# Fitting a nanobody to a DUF6894 protein

Let's begin with the surface our binder covers: a helix, the strands beside it and their neighbouring loops, where acidic side chains mingle with hydrophobic ones. It belongs to a DUF6894 domain-containing protein from Bradyrhizobium.

Our target: MRRYFFDQREGDEMIPDEQGIDLVSLEAMQHEATLALAHLAKDEVRRCTIDAPARRLAINVRDEGGPVLRATFTFEIRRFQ

Our starting nanobody: EVQLVESGGGLVQAGGSLRLSCAASGRTDSIFTVGWFRQAPGKERTFVARISWEEGITYYADSVKGRFTISRDNAKNTVYLQMNSLKPEDTAIYYCAARAVTSSGVLRNYWGQGTQVTVSS

Modelled complex:
Amino acid sequence: MRRYFFDQREGDEMIPDEQGIDLVSLEAMQHEATLALAHLAKDEVRRCTIDAPARRLAINVRDEGGPVLRATFTFEIRRFQ
Amino acid sequence: EVQLVESGGGLVQAGGSLRLSCAASGRTDSIFTVGWFRQAPGKERTFVARISWEEGITYYADSVKGRFTISRDNAKNTVYLQMNSLKPEDTAIYYCAARAVTSSGVLRNYWGQGTQVTVSS
């Protein structure tokens, strides 16, 4: 059992997770990160417009010992000339 | 925002059973996981069980495996904890927690106010 923190990154902006959550295993933590990223991505694609710069989202997971893993999603719609 | 209300706690004799409910309201389509945690008097809150909202994938603390079952009914926005073969050491306040994405795109934990479970010998 270990507490993990799920920091969000959007481009240069970082939103630290000050709450954290206890998870039973590394598998549970990895699953939680992927679900969080999927839900963030759903929100982001609803706001994306044609020819906008690519949107990069990440979840950086850390514990007491520091960084553990990073999950990243990139989305872009571009028109061909 | 998400609001959580636990119910189903009470006094039960050892060996008995209880079913806890966690009813979610508000922006429930933003929830991605729900879990149960418990806090005995004078102790830290500890993990009990977790379920993913859409897939139904479960994880359990070792101390409750085989005795407790977490399940969900997403049509009612409710998560259940079926507790069987209860022991005095299961006595605690049980909290439901949901993890969700807020309307401003931020990850947030939401907690209920807790329901007391007391197991007497």
């Amino acid at each position: 059992m270990r507490r993990y923190f799920f920091d969000q990154r959007e481009g240069d902006e970082m939103i630290p997770d000050e709450q954290g959550i206890d998870l039973v295993s590394l598998e549970a933590m990895q699953h939680e990160a992927t679900l969080a990223l999927a839900h963030l991505a759903k929100d982001e694609v609803r706001r994306c417009t044609i020819d906008a710069p690519a949107r990069r989202l990440a979840i950086n997971v850390r514990d007491e010992g520091g960084p553990v893993l990073r999950a990243t999603f990139t989305f872009e719609i571009r028109r061909f000339q | 925002e998400v609001q959580l209300v636990e119910s189903g706690g009470g006094l039960v004799q050892a060996g008995g059973s209880l079913r806890l409910s966690c009813a979610a309201s508000g922006r429930t389509d933003s929830i991605f996981t729900v879990g149960w945690f418990r806090q005995a008097p004078g102790k830290e809150r500890t993990f009990v069980a977790r379920i993913s909202w859409e897939e139904g994938i479960t994880y359990y603390a070792d101390s409750v495996k085989g005795r407790f079952t977490i399940s969900r009914d997403n049509a009612k926005n409710t998560v259940y904890l079926q507790m069987n073969s209860l022991k005095p050491e299961d006595t605690a306040i049980y909290y439901c927690a949901a993890r969700a994405v807020t309307s401003s795109g931020v990850l947030r934990n939401y907690w209920g106010q807790g329901t007391q479970v007391t197991v007497s010998s």

None of these binders has been made or tested; structures and outcomes alike are computed. Numbering runs sequentially along each chain, without an antibody scheme. Edited residues are always the binder's, and the partners they touch are the target's.

## Round 1

We change Thr33 to Met, Ser104 to Gly, Val106 to Arg and Asn109 to His. Thr33 hydrogen-bonds to Glu32, Ser104 has no regular partner, Val106 touches Ile15, and Asn109 bonds to Gln19 and Gly20.

In this variant, the binder's predicted hold is stronger, so we keep all four edits. Met33 covers His31 and Leu35, Arg106 adds a salt bridge to Glu10, and His109 hydrogen-bonds to Asp17. Hydrophobic cover and complementary charge may both help, but we cannot separate them.

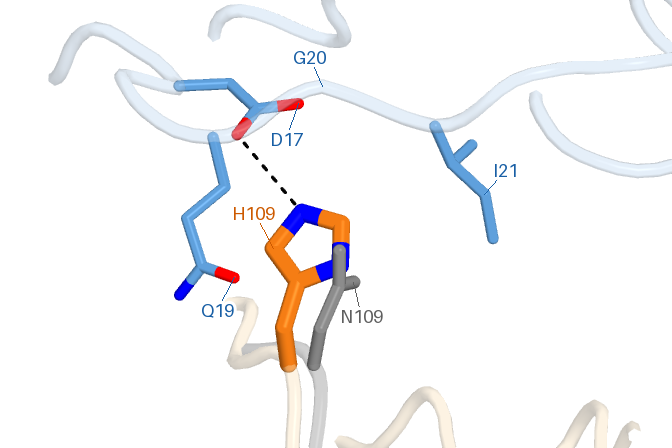
Asn109 to His, old side chain gray and new orange, with target Asp17, Gln19, Gly20 and Ile21 in blue. In every panel, a dashed line is a polar contact in that particular model; a bond that most other predictions lack is treated as absent in the text.

## Round 2

Next come Asp29 to His, Met33 to His, Ile57 to Tyr and Arg106 to Tyr. Asp29 lacks a lasting contact, Met33 and Ile57 touch His31, and Arg106 pairs with Glu10.

Assessed for binding, the variant is predicted to fall far below the best design so far. It finds no reliable placement, so contacts cannot tell us why.

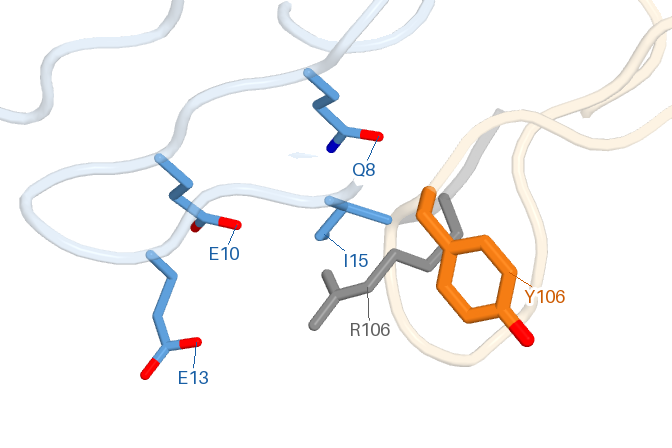
Arg106 to Tyr beside target Glu10, Glu13 and Ile15.

## Round 3

We try Phe32 to Val, Glu55 to Leu, Arg99 to Lys and Val101 to Phe. All face the target helix: Phe32 and Val101 share His39, Glu55 bonds to His31, and Arg99 pairs with Glu32.

The computed effect on binding is a large reduction. The pose is uncertain; redistributing bulk around target His39 may spoil the fit.

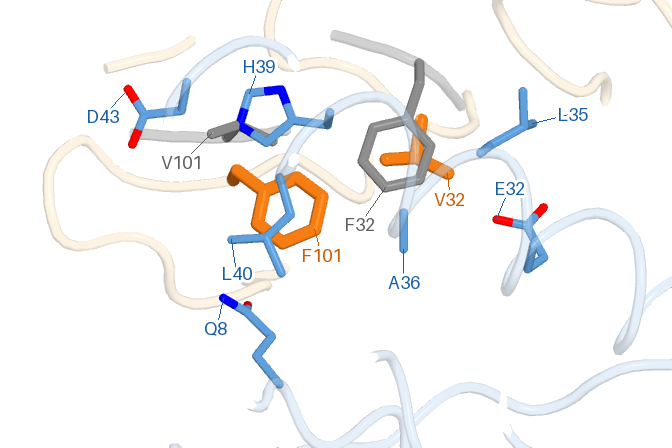
Val101 to Phe and Phe32 to Val around target Leu35, His39 and Leu40.

## Round 4

Now we change only Arg99 to His, in CDR3. The arginine forms a salt bridge with Glu32.

If this edit goes ahead, we expect the best design so far to be outperformed, and we adopt it. His99 hydrogen-bonds to Glu32 and nestles against both it and Phe6. A compact polar ring apparently suits this partly aromatic site better than a long, charged chain.

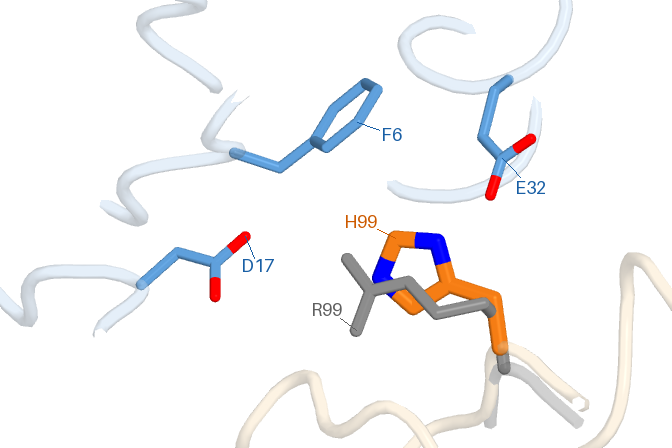
Arg99 to His near target Phe6, Asp17 and Glu32.

## Round 5

Consider Glu55 to Lys, His99 to Lys, Val101 to Tyr and Arg106 to Trp. Their present partners include His31, Glu32, Leu40 and, for the arginine in this model, Glu13.

With these in place, the modelled binder plausibly binds far worse. No dependable pose emerges, though crowding from larger aromatics is one possibility.

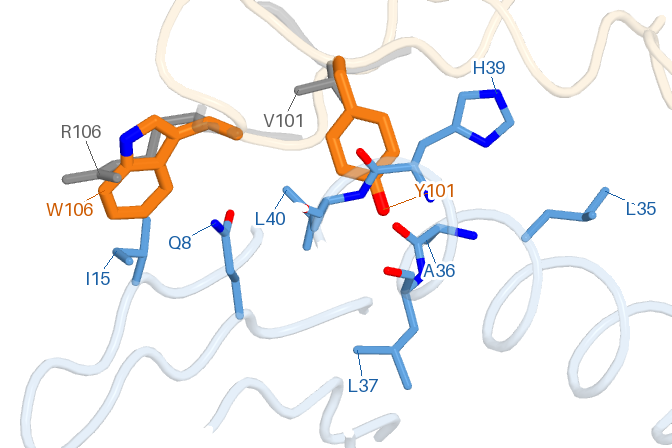
Arg106 to Trp and Val101 to Tyr, overlaid on the earlier pose, near target Ile15, His39 and Leu40.

## Round 6

We change Phe32 to Asp, Arg50 to Phe, Tyr59 to Phe and His99 to Arg. Phe32 covers Leu35, Ala36 and His39; Arg50 and His99 engage Glu32; Tyr59 hydrogen-bonds to His31.

Here the predicted hold is far weaker, with no trustworthy arrangement. Putting charge against a hydrophobic patch and removing Arg50's salt bridge could both be costly.

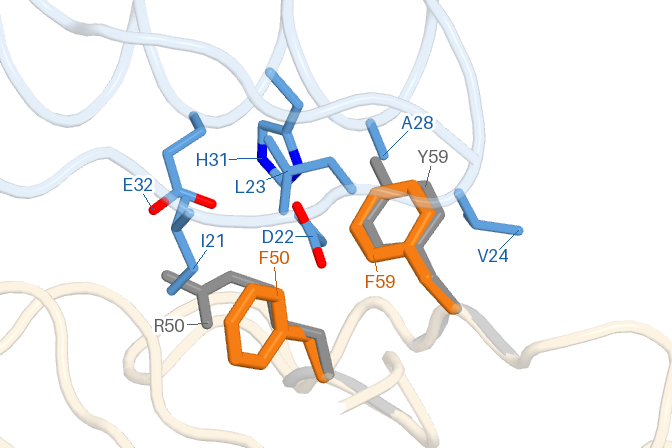
Tyr59 to Phe and Arg50 to Phe, overlaid on the earlier pose, near target Leu23, His31 and Glu32.

## Round 7

Take Ser52 to Phe, Glu55 to Asp, Tyr59 to Gln and Leu107 to Val. Ser52 grazes the helix, Glu55 and Tyr59 bond to His31, and Leu107 rests on Ala36 and Leu40.

When binding is computed, this variant holds far less strongly. Its position is unresolved; perhaps the shortened side chains cannot reach their partners.

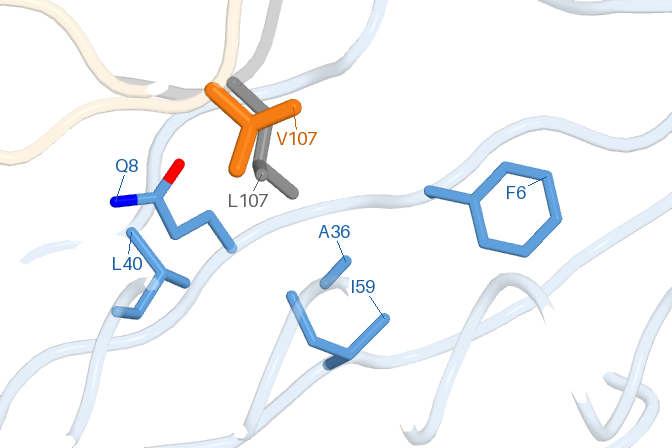
Leu107 to Val among target Phe6, Gln8, Ala36 and Leu40.

## Round 8

The edits are Met33 to Ser, His99 to Pro, Arg106 to Ile and His109 to Tyr. The originals touch, respectively, the helix, Phe6 and Glu32, Glu13 and Ile15, and the Asp17 loop.

Judged against the best design so far, the predicted effect is a steep reduction. Ser33 bonds to Glu32 but uncovers His31 and Leu35, Pro99 only brushes Glu32, and the links to target Glu13 and Asp17 disappear. These losses probably add up.

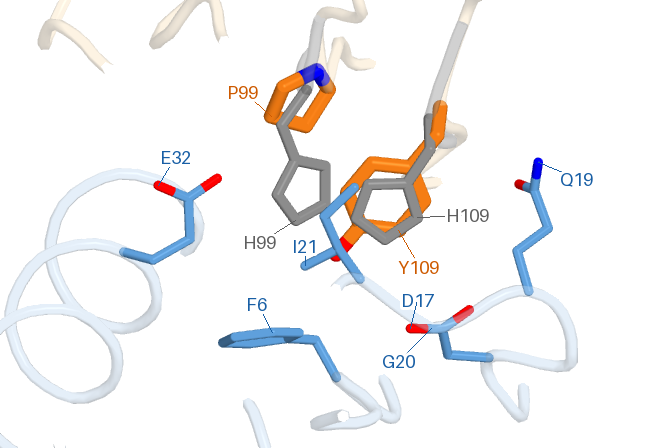
His109 to Tyr and His99 to Pro near target Phe6, Asp17 and Glu32.

## Round 9

At the same positions, with the same partners, we try Met33 to Ser, His99 to Arg, Arg106 to Val and His109 to Thr.

If these go ahead, the best design so far remains much the better predicted binder. Arg99 regains its salt bridge, but Val106 cannot form one, Ser33 bonds only to Glu32, and Thr109 scarcely reaches Gln19. The restored charge pair seems insufficient compensation.

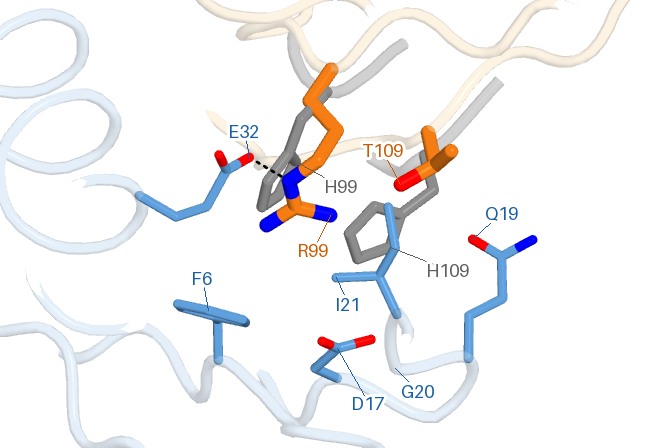
His99 to Arg and His109 to Thr near target Gln19, Ile21 and Glu32.

## Round 10

Now come Phe32 to Leu, Glu55 to Gln, His99 to Leu and His109 to Asn. Phe32 lies on the helix; the others hydrogen-bond to His31, Glu32 and Asp17, respectively.

With these edits, the prediction suggests far worse binding. We have no secure pose to explain it, although Leu99's side chain cannot hydrogen-bond to Glu32.

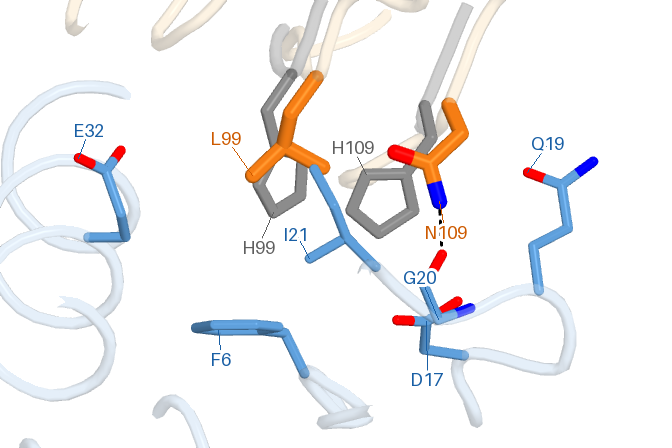
His109 to Asn and His99 to Leu near target Phe6, Asp17 and Glu32.

## Round 11

We change Ile31 to Val, Trp53 to Leu, Glu54 to Ser and Ala100 to Gly. Ile31 and Glu54 skim His39; the others have no consistent partner.

In this variant, the modelled hold is stronger, and all four edits carry forward. Val31 still skims His39, Ser54 brushes Leu35, and binder His109 gains contact with target Gly20. Such small shifts do not clearly explain the gain.

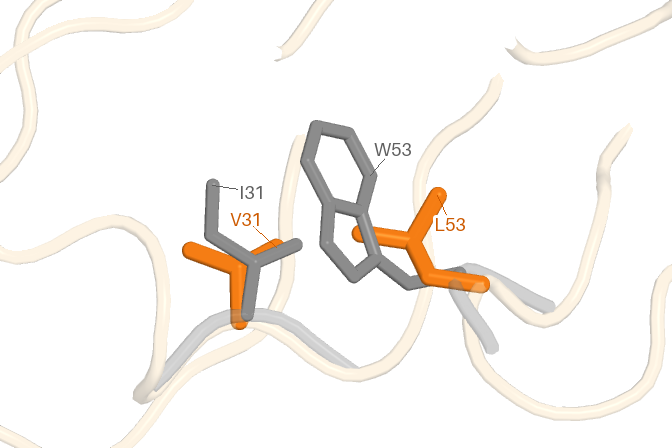
Ile31 to Val and Trp53 to Leu, with no target residue close enough to draw.

## Round 12

Consider Tyr59 to Gln alone. This CDR2 tyrosine lies against Val24, Ala28 and His31, hydrogen-bonding to the last.

Assessed for binding, the variant is predicted to be far weaker. Gln59 keeps Val24 and Ala28 but loses His31, while binder Met33 loses His31 and Leu35. The tyrosine probably helps seat its neighbours on the helix.

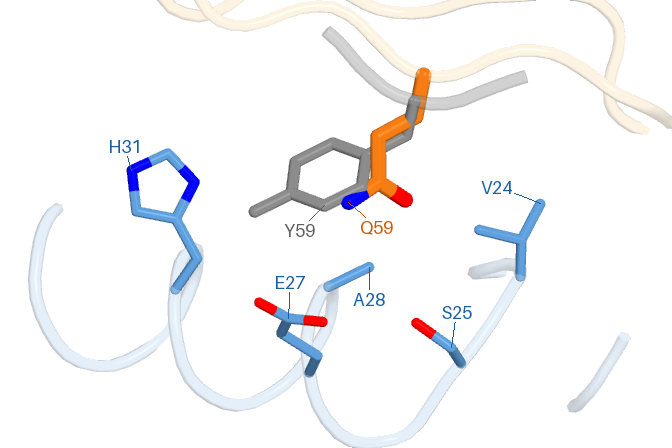
Tyr59 to Gln beside target Val24, Ala28 and His31.

## Round 13

We try Arg50 to Val, Tyr59 to Ala, His99 to Asn and Gly105 to Ser. Arg50 and His99 engage Glu32, Tyr59 holds His31, and Gly105 makes a backbone hydrogen bond to Gln8.

The computed effect is a sharp drop in binding, without a settled pose. Trimming several contacting side chains likely removes too much support.

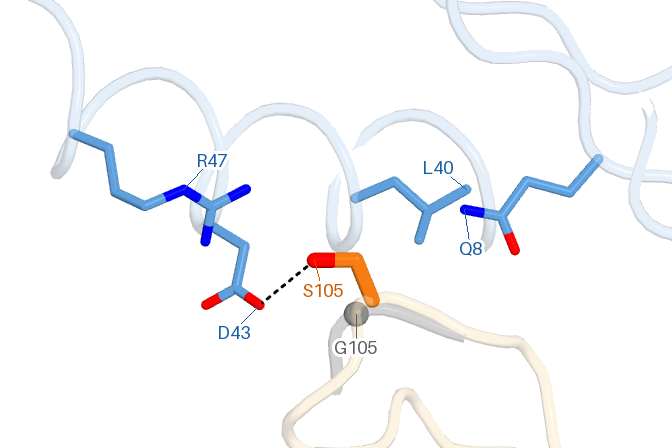
Gly105 to Ser near target Gln8, Leu40, Asp43 and Arg47.

## Round 14

Next is Met33 to Asn, in CDR1. The methionine spans His31, Glu32 and Leu35.

If we make this edit, the best design so far is expected to remain the better binder. Asn33 touches only Glu32, with a hydrogen bond, and binder Arg106 loses its bridge to Glu10. Hydrophobic reach seems worth more here than another polar bond.

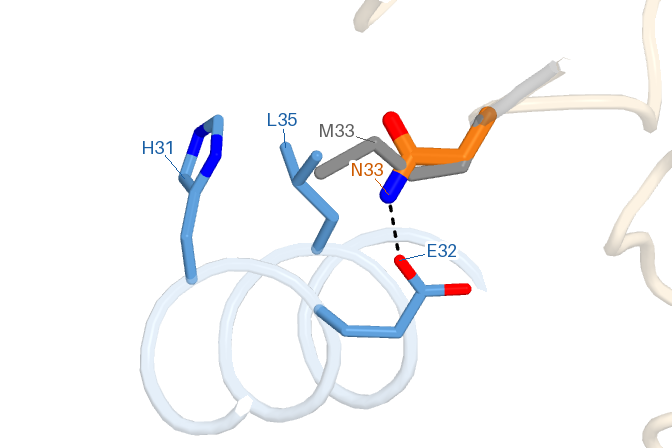
Met33 to Asn beside target His31, Glu32 and Leu35.

## Round 15

Take Asp29 to Ser, Val31 to Ile, Arg106 to Val and His109 to Thr. The first two graze His39, Arg106 now bridges Glu10 and Glu13, and His109 lies along the Asp17 loop.

With these in place, the modelled binder plausibly binds worse. Val106 keeps only Ile15, and Thr109 only the backbone bond to Gln19. Losing the acidic partners is a likely cause.

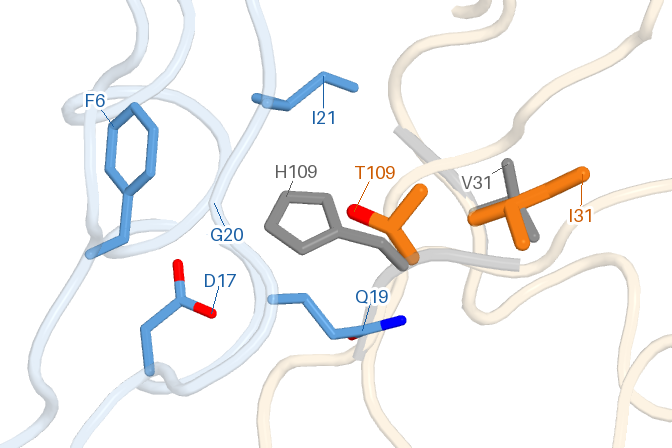
His109 to Thr and Val31 to Ile, with target Asp17, Gln19 and Ile21.

## Round 16

The edits are Asp29 to Thr, Phe32 to Trp, Tyr59 to Phe and His99 to Lys. Asp29 brushes the helix, Phe32 rests on it, Tyr59 bonds to His31, and His99 meets Phe6 and Glu32.

This variant's predicted hold is far weaker. Without a convincing pose, we cannot assign blame.

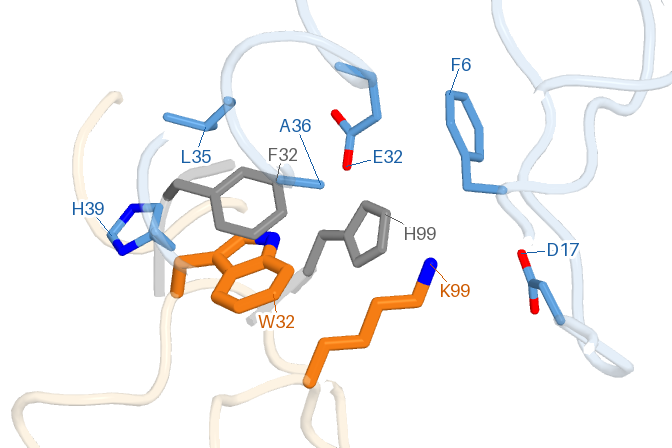
Phe32 to Trp and His99 to Lys near target Phe6, Glu32, Leu35 and His39.

## Round 17

We change Leu107 to Tyr. The leucine touches Ala36 and Leu40 and makes a backbone bond to Gln8.

When binding is computed, the variant holds far less strongly. Tyr107 reaches Phe6 and hydrogen-bonds to Glu32 but leaves Leu40, and binder Met33 loses its helix contacts. Despite new contacts elsewhere, the larger ring may lever the binder out of position.

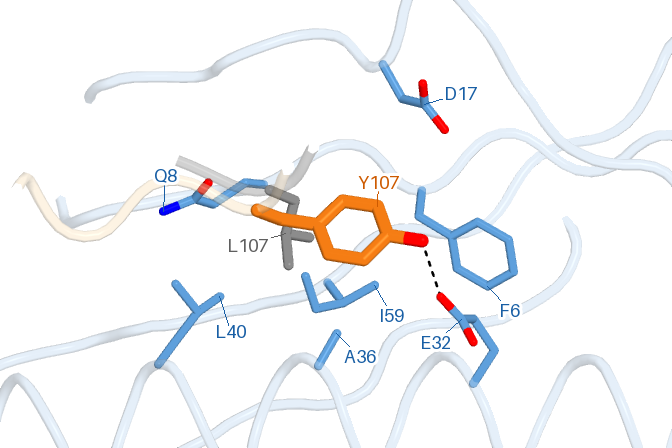
Leu107 to Tyr among target Phe6, Glu32, Ala36 and Leu40.

## What this target wants

The overall best design combines rounds 1, 4 and 11, and is predicted to bind far better than the start.

Its sequence: EVQLVESGGGLVQAGGSLRLSCAASGRTDSVFMVGWFRQAPGKERTFVARISLSEGITYYADSVKGRFTISRDNAKNTVYLQMNSLKPEDTAIYYCAAHGVTSGGRLRHYWGQGTQVTVSS

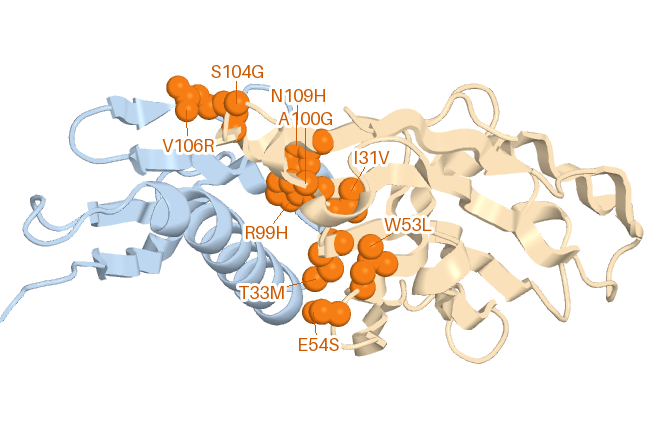
The final complex, target pale blue and binder pale orange, with side chains changed from the start as orange spheres.

The predictions favor hydrophobic cover along the target helix, supplied by binder Phe32, Met33, Ile57, Tyr59, Val101 and Leu107. They also favor polar or positive partners for its acids: binder Arg50 and His99 at Glu32, Arg106 at Glu10 and Glu13, and His109 at Asp17. Framework Phe37 and Phe47 add packing, while binder Gly105 and Leu107 make backbone bonds to target Gln8.

Single edits give the firmest advice. On the binder, the predictions favor a long hydrophobic chain at 33, tyrosine at 59, histidine over arginine at 99, and a modest aliphatic chain at 107. They argue against polar amides at 33 and 59 and a bulky ring at 107: on this surface, a new hydrogen bond seems a poor trade for lost packing on the helix.